Biochemist: The target is a HEPN domain-containing protein: MNKKVEPSVAEEWLKIARKDWQRIGRNLRAHDLEAGAFFLQQSLEKYLKAFLLSQEWKLRKIHELDALLDEALRHDPALEVFRDLCERVSGYYFAERYPPLGAFDLDPEDLREDLKAARSFVKTMFPDEKLGRS

The starting minibinder is: SERRKERYLKKAKELIGFLAAAETEQEVANILEILFHVVKMLLKEFGQDNPYFQRMRELLYQIQGAGPEERQRLTRELARTRDEGAAYVRSQ

Predicted starting complex, target first:
């Protein structure tokens, strides 16, 4: 029987966000752009929730990154520069949630640019976070 | 980007077709969720004051509250509005 020390809620979300972050690169290397984009959305959603929970935000069922960003701006207004990223990435989970309705034609170059902005976003929320290379 | 703009225009057309063919309220709800996002992105890419995409958003709210017969009429109007908006922005 596995007896683990229970981490805080924010730490739980960080663990999952890191797992999803690693899945971005694995799926892109496997040429699965839709899965890569999905895990980018999942990772950022969980990083945002971890950030908010660390600020004593009460957990809510919100999947839209721009809505989570609105909450995060109350704690760090500088995050506004990431609004366009949040809006674009919010759409990436539709392909997995509503196949085939949610499938978008994805451009690898656009996704790489989104990933670069996402690294900056995570580092702004968590300056000490060490993001793996993909 | 110009590729992203065209993708949203094409996706809107595809989803409106699915909306016209939807058989259940759950299918309608799922399609509307995606369409609301696509119209939001169209407004961001082409301008918040674009009258065609603003009307599309208004039509989506009306469709959300409509029964099946009114929804079919509104969906046809949504398709026309999307086609007119696409023609307008492509001509710029």
């Amino acid at each position: 029987m596995n007896k683990k020390v229970e981490p805080s809620v924010a730490e739980e979300w960080l663990k999952i966000a890191r797992k999803d972050w690693q899945r971005i690169g694995r799926n892109l290397r496997a040429h699965d752009l839709e899965a890569g984009a999905f895990f980018l959305q999942q990772s950022l959603e969980k990083y945002l929730k971890a950030f908010l929970l660390s600020q004593e935000w009460k957990l809510r069922k919100i999947h839209e990154l721009d809505a989570l960003l609105d909450e995060a701006l109350r704690h760090d207004p500088a995050l506004e520069v990431f609004r366009d990223l949040c809006e674009r990435v919010s759409g990436y989970y539709f392909a997995e949630r509503y196949p085939p309705l949610g499938a978008f034609d994805l451009d690898p170059e656009d996704l790489r640019e989104d990933l670069k902005a996402a690294r900056s976003f995570v580092k702004t929320m968590f300056p000490d976070e060490k993001l793996g290379r993909s | 980007s110009e590729r992203r703009k065209e993708r949203y225009l094409k996706k809107a057309k595809e989803l409106i077709g699915f909306l016209a063919a939807a058989e259940t309220e759950q299918e309608v709800a799922n399609i509307l969720e995606i369409l609301f996002h696509v119209v939001k992105m169209l407004l961001k890419e082409f301008g918040q004051d674009n009258p065609y995409f603003q009307r599309m958003r208004e039509l989506l709210y009306q469709i959300q509250g409509a029964g099946p017969e009114e929804r079919q009429r509104l969906t046809r109007e949504l398709a026309r509005t999307r086609d007119e908006g696409a023609a307008y922005v492509r001509s710029q």

Structural biologist: All the structures and binding effects here come from computation rather than measurement.

Biochemist: Binder Met41, in helix 2, rests against the target's Glu87 and Arg88. Tell me if p.Met41Tyr compromises binding.

Structural biologist: Yes, predicted binding is compromised. Tyr41 finds no lasting contact, and binder Lys44 stops packing against target Asp84. A rigid ring probably fits less well than flexible methionine, so Met41 stays.

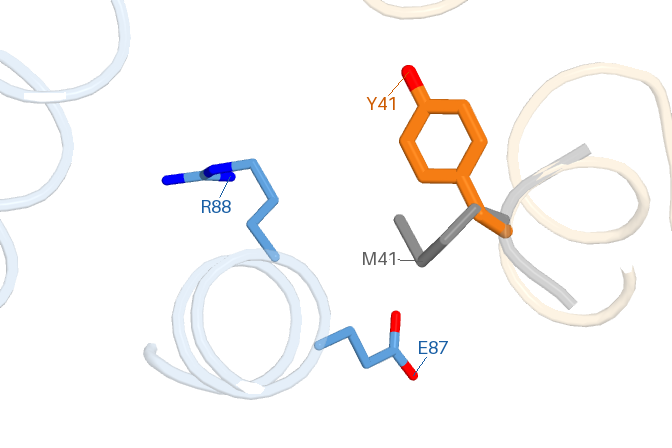
The p.Met41Tyr replacement beside Glu87 and Arg88, with the old side chain gray, the new one orange and target residues blue. In every panel, a dashed line is a polar contact in that particular model; a bond that most other predictions lack is treated as absent in the text.

Biochemist: Binder Glu33, in helix 2, touches target Phe94 and Tyr98 and hydrogen-bonds to the latter. If the design acquires p.Glu33Met, which way does binding move?

Structural biologist: Probably nowhere; the prediction stays about flat. Methionine touches both rings without the hydrogen bond, and binder Leu15 meets target Leu101. Packing may offset the lost bond. Glu33 remains.

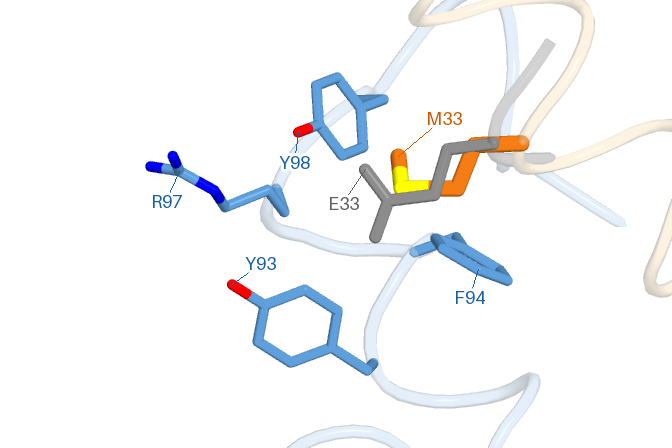
The p.Glu33Met replacement near target Phe94 and Tyr98.

Biochemist: Binder Tyr8, in helix 1, touches target Phe104. In helix 2, His37 lies against target Gly91 and Phe94, and Lys40 forms a salt bridge with target Asp66. Together, p.Tyr8Gln, p.His37Met and p.Lys40Tyr: keep or toss?

Structural biologist: Toss; predicted binding worsens sharply. No reliable bound arrangement emerges, so I can't describe new contacts or blame any one replacement.

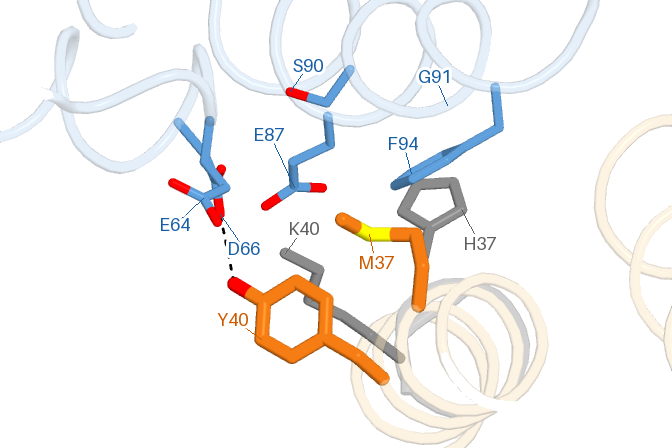
The p.His37Met and p.Lys40Tyr replacements with target Asp66, Gly91 and Phe94.

Biochemist: Along binder helix 2, Ile34 touches target Phe94, Tyr98, Leu101 and Phe104, Val38 touches target Phe104, and Lys44 pairs with target Asp84 and Glu87. Would combining p.Ile34Trp, p.Val38Trp and p.Lys44His raise or lower binding?

Structural biologist: Lower it greatly, by prediction, leaving the binder's placement uncertain. Crowding by the tryptophans or loss of the lysine's charge could contribute, but this variant can't separate them.

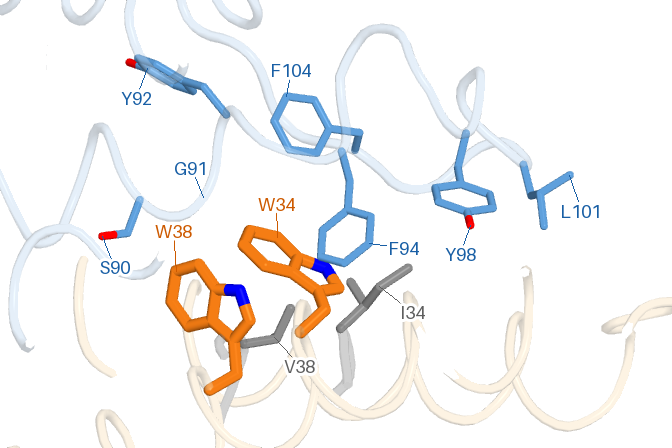
The p.Ile34Trp and p.Val38Trp replacements among target Phe94, Tyr98, Leu101 and Phe104.

Biochemist: In binder helix 1, Arg7 bonds to the target's Asp105 backbone and pairs with its Asp110, while Phe18 touches target Leu101. Should I expect p.Arg7Ser and p.Phe18Tyr, plus p.Ile34Val in that hydrophobic patch, to change binding?

Structural biologist: Expect a change for the better. Ser7 keeps the backbone bond without the salt bridge, Tyr18 still touches Leu101, and Val34 contacts Phe94 and Tyr98. Binder Leu15 also reaches Leu101. These contacts don't explain the gain or single out a replacement. All three carry forward in the best design so far.

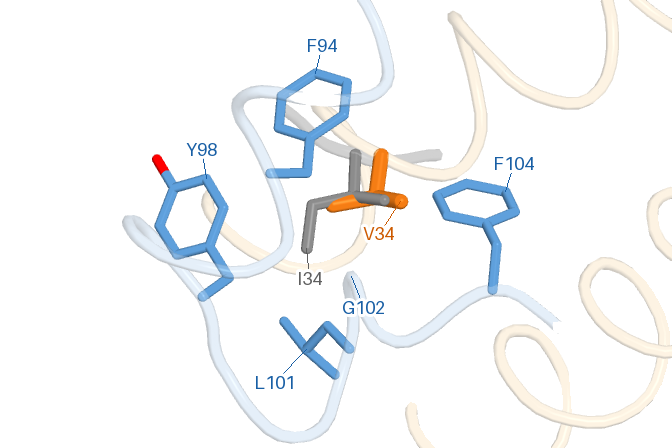
The p.Ile34Val replacement facing target Phe94, Tyr98, Leu101 and Phe104.

Biochemist: Binder Lys40 pairs with target Asp66 and now also touches Glu87. Tell me if p.Lys40Tyr alone compromises binding.

Structural biologist: Yes, modelled binding weakens. Tyr40 hydrogen-bonds to Glu87, and binder His37 reaches target Ser90, but the salt bridge disappears. This acidic spot seems to prefer a positive charge, so Lys40 stays.

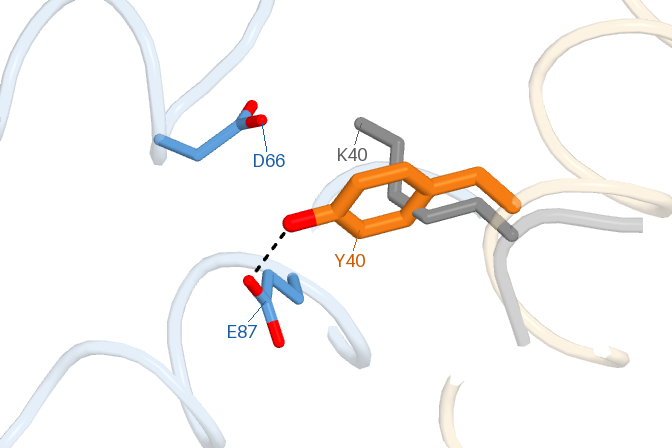
The p.Lys40Tyr replacement beside target Asp66 and Glu87.

Biochemist: Binder Lys44 makes salt bridges with target Asp84 and Glu87. Supposing the best design so far acquires p.Lys44Tyr, where does binding go?

Structural biologist: Downward, the prediction says. Tyr44 touches and hydrogen-bonds to Asp84 but loses Glu87. A neutral hydroxyl is probably a poor substitute for a charge between carboxylates.

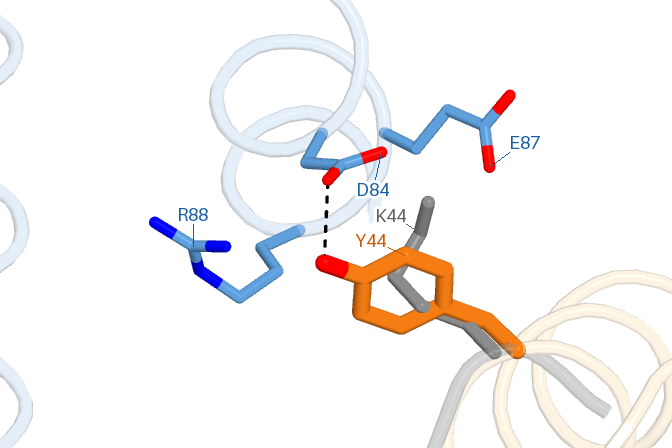
The p.Lys44Tyr replacement with target Asp84, Glu87 and Arg88.

Biochemist: Besides contacting target Phe94 and Tyr98, binder Glu33 sits near the like charge of target Glu64. Keep or toss p.Glu33Trp?

Structural biologist: Toss; computed binding worsens. Trp33 hydrogen-bonds to Glu64 and spreads over target Tyr93, Phe94 and Tyr98. However, Tyr98 loses its hydrogen bond and its contact with binder Val34. The bulk may disturb neighboring packing despite touching more surface.

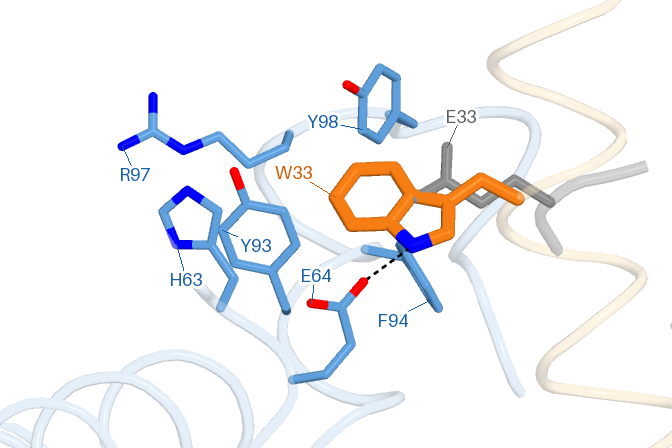
The p.Glu33Trp replacement among target Glu64, Tyr93, Phe94 and Tyr98.

Biochemist: Binder Asn30, in helix 2, leans on target Tyr98. Would p.Asn30Phe be expected to raise or lower binding?

Structural biologist: Lower it, most likely, given the prediction. Phe30 touches target Phe94, Arg97 and Tyr98, and some contacts appear elsewhere, but binder Ser1, Ser7 and Lys11 lose hydrogen bonds to target Asp110, Asp105 and Leu101, respectively. The ring may gain local packing at the expense of helix 1's fit.

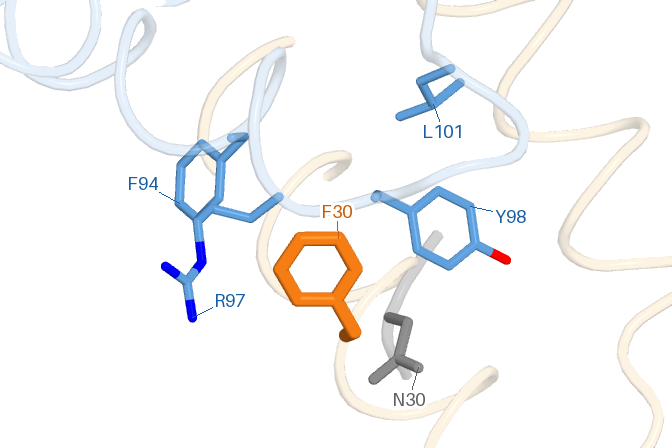
The p.Asn30Phe replacement near target Phe94, Arg97 and Tyr98.

Biochemist: Binder His37 covers target Gly91 and Phe94. Should p.His37Val leave binding intact, or change it?

Structural biologist: Change it, much for the worse in the prediction, with no dependable docking. Glycine has no side chain, and short, branched valine probably can't fill the space above it as a ring can.

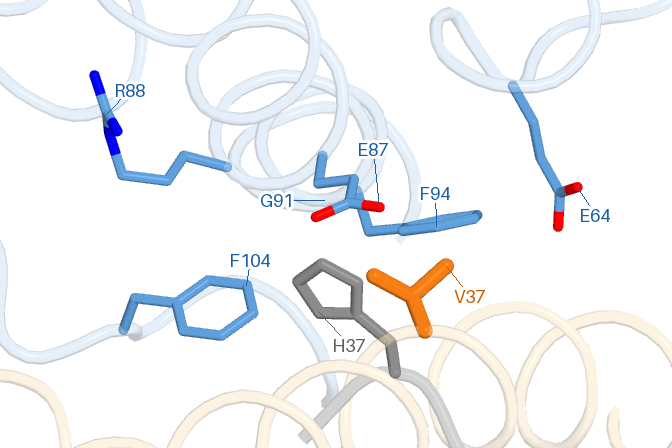
The p.His37Val replacement opposite target Gly91 and Phe94.

Biochemist: Take that same histidine over target Gly91 and Phe94. Tell me if p.His37Trp compromises binding.

Structural biologist: It doesn't; it strengthens predicted binding. Trp37 retains both contacts, reaches target Phe104 and hydrogen-bonds to the target's Glu87 backbone. The indole plausibly fills the space while its NH anchors it. Trp37 joins the best design so far.

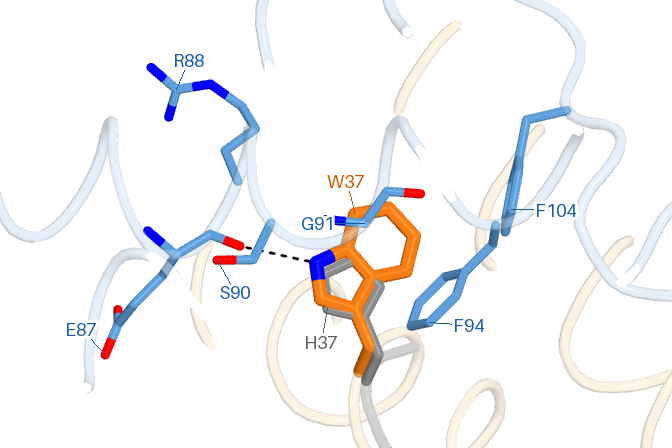
The p.His37Trp replacement with target Glu87, Gly91, Phe94 and Phe104.

Biochemist: Binder Val34 now touches target Phe94, Tyr98 and Leu101. If we imagine adding p.Val34Tyr, which direction does binding move?

Structural biologist: Upward, by prediction. Tyr34 keeps Phe94 and Leu101 and hydrogen-bonds to the target backbone at Gly102 and Phe104. Binder Arg4 and Ser7 meet Phe104 as Val38 leaves it, and Arg4 bonds to target Tyr92. A ring with a polar tip seems to suit this greasy patch edged by exposed backbone. Tyr34 carries forward.

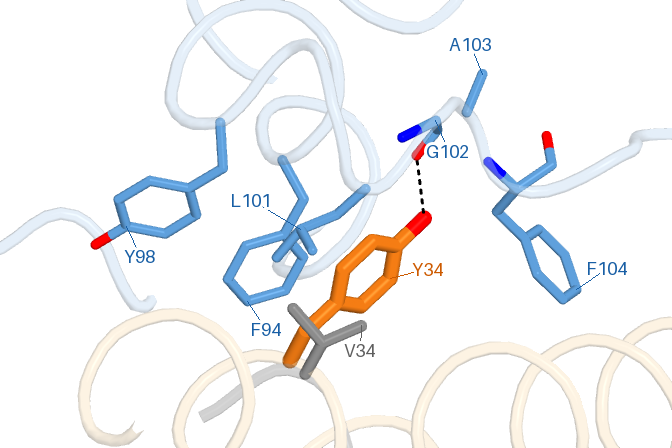
The p.Val34Tyr replacement among target Phe94, Leu101, Gly102 and Phe104.

Biochemist: Binder Arg4, in helix 1, also pairs with target Asp110 and Asp114. Binder Tyr8 touches target Phe104, and Tyr34 holds those backbone bonds. Keep or toss p.Arg4Ala, p.Tyr8Met and p.Tyr34Phe together?

Structural biologist: Toss; modelled binding falls steeply. Ala4 has no stable contact, Met8 still touches Phe104, and Phe34 packs without hydrogen bonds. Losing polar anchors probably hurts, though each replacement's share is unknown.

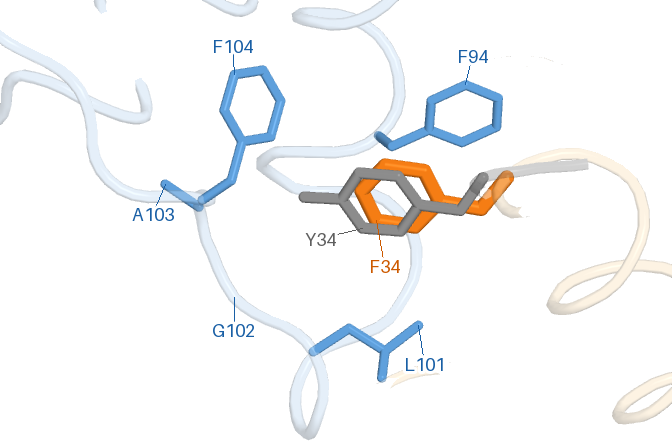
The p.Tyr34Phe replacement beside target Phe94, Leu101, Gly102 and Phe104.

Biochemist: Binder Tyr34 and Trp37 both bond to target backbone, whereas Tyr61, in helix 3, has no persistent target contact. Would p.Tyr34Val, p.Trp37Phe and p.Tyr61Leu together raise or lower binding?

Structural biologist: They're expected to lower it. Val34 touches target Phe94 and Tyr98, Phe37 keeps tryptophan's packing partners, and Leu61 remains uninvolved. The missing backbone bonds are a plausible cause, but no replacement is isolated.

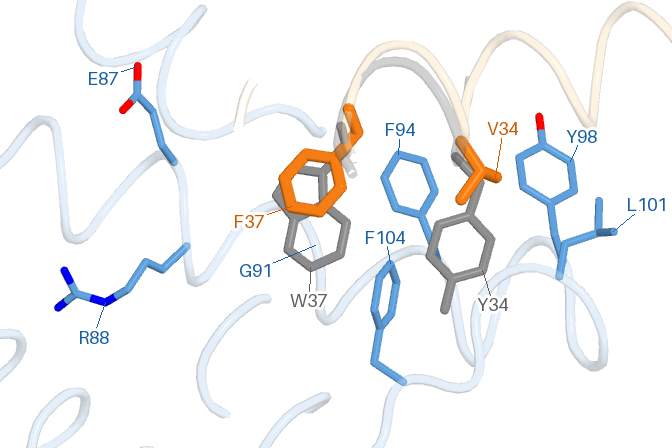
The p.Trp37Phe and p.Tyr34Val replacements with target Gly91, Phe94, Tyr98 and Phe104.

Biochemist: Binder Ser7 bonds to target Asp105, Glu33 to target Tyr93 and Tyr98, and Trp37 to target Glu87. Should I expect binding to stay intact with p.Ser7Arg, p.Glu33Gln and p.Trp37Phe?

Structural biologist: No, expect a large change for the worse. The binder shifts. Arg7 gains salt bridges to target Asp107 and Asp110, Gln33 keeps only target Phe94, and Phe37 touches target Ser90, Gly91 and Phe94. The new charge pairs apparently can't offset the combination's lost hydrogen bonds and altered seating.

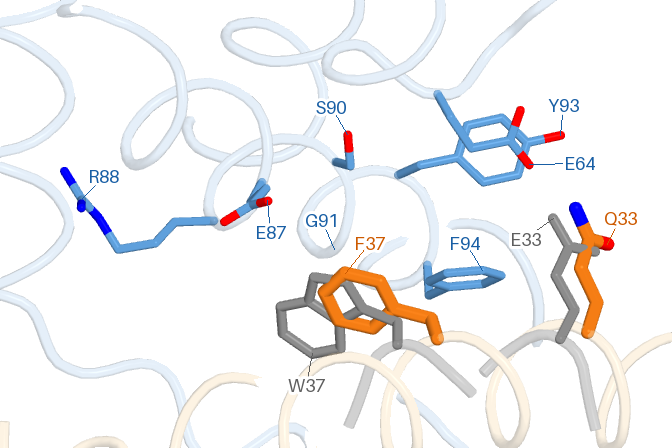
The p.Trp37Phe and p.Glu33Gln replacements near target Glu87, Gly91, Tyr93 and Phe94.

Biochemist: Binder Lys11, in helix 1, lies on target Phe104 and bonds to the backbone of Leu101 and Ala103. Tell me if p.Lys11Arg compromises binding.

Structural biologist: Yes, severely, in the prediction. Arg11 still touches Phe104, but the backbone bonds vanish, and binder Arg4 loses contacts too. Lysine's compact ammonium probably fits this loop in a way that broad guanidinium can't, despite the same charge.

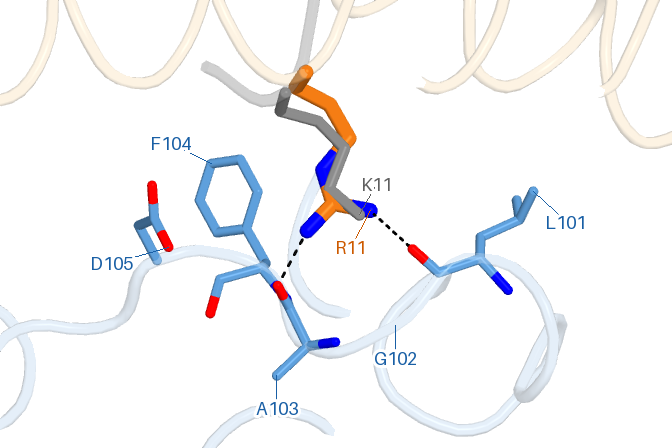
The p.Lys11Arg replacement beside target Leu101, Ala103 and Phe104.

Biochemist: Binder Ser7 touches target Phe104 and bonds to the Asp105 backbone. If the best design so far acquires p.Ser7Ala, where does binding move?

Structural biologist: Probably nowhere; computed binding is about level. Ala7 keeps Phe104, though binder Arg4 loses it. Serine's hydrogen bond goes too, suggesting it contributes little. Ser7 stays.

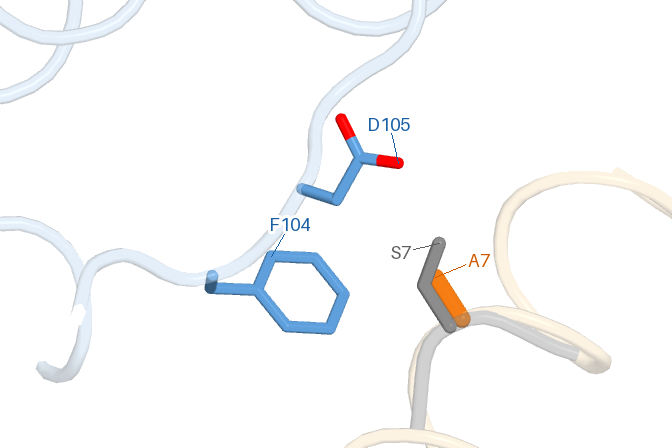
The p.Ser7Ala replacement next to target Phe104 and Asp105.

Biochemist: Binder Trp37 contacts target Gly91, Phe94 and Phe104 and bonds to the Glu87 backbone. Keep or toss p.Trp37Tyr?

Structural biologist: Toss; predicted binding is far weaker. Tyr37 bonds to the target backbone at Glu87, Arg88 and Gly91, yet loses Phe104, as do binder Arg4 and Ser7. The indole's shape and reach seem to matter more than extra hydrogen bonds.

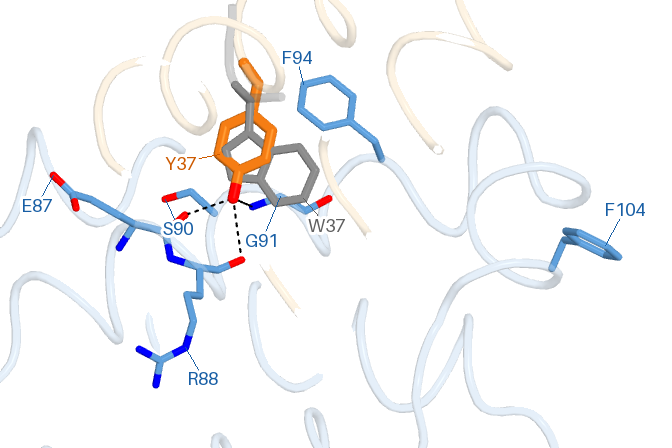
The p.Trp37Tyr replacement among target Glu87, Arg88, Gly91 and Phe104.

Biochemist: Which design is best overall?

Structural biologist: The one carrying p.Arg7Ser, p.Phe18Tyr, p.Ile34Tyr and p.His37Trp relative to the start. It is predicted to bind far better than the starting design, with a confidently modelled interface: SERRKESYLKKAKELIGYLAAAETEQEVANILEYLFWVVKMLLKEFGQDNPYFQRMRELLYQIQGAGPEERQRLTRELARTRDEGAAYVRSQ

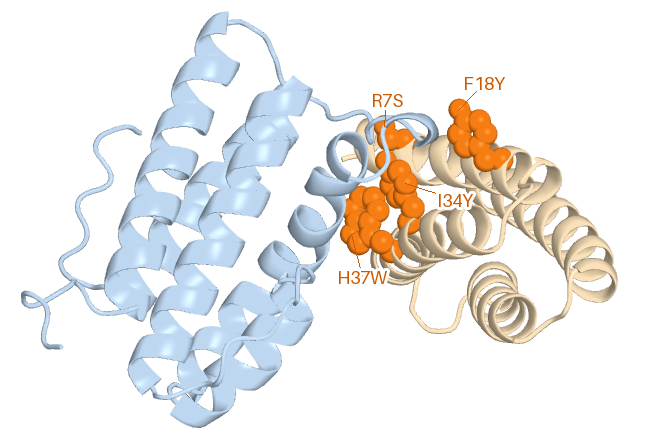
The whole final complex, with the target pale blue, the binder pale orange and side chains that differ from the start as orange spheres.

Biochemist: So what does this target want from a binder?

Structural biologist: The predictions favor covering target Phe94, Leu101 and Phe104 with side chains that also hydrogen-bond to nearby backbone: lysine at binder position 11, tyrosine at 34 and tryptophan at 37. Around them, they favor binder Lys40 and Lys44 facing the target's acids, and flexible Met41. Binder Arg4 probably helps, although no variant isolates it. Binder position 7 accepts serine or alanine, and position 33 tolerates methionine in the starting design.

They argue against aromatic replacements at binder positions 30, 33, 40, 41 and 44, valine or tyrosine at 37, and arginine at 11. Here, neither a chemically similar side chain nor additional contacts ensure that predicted binding holds up.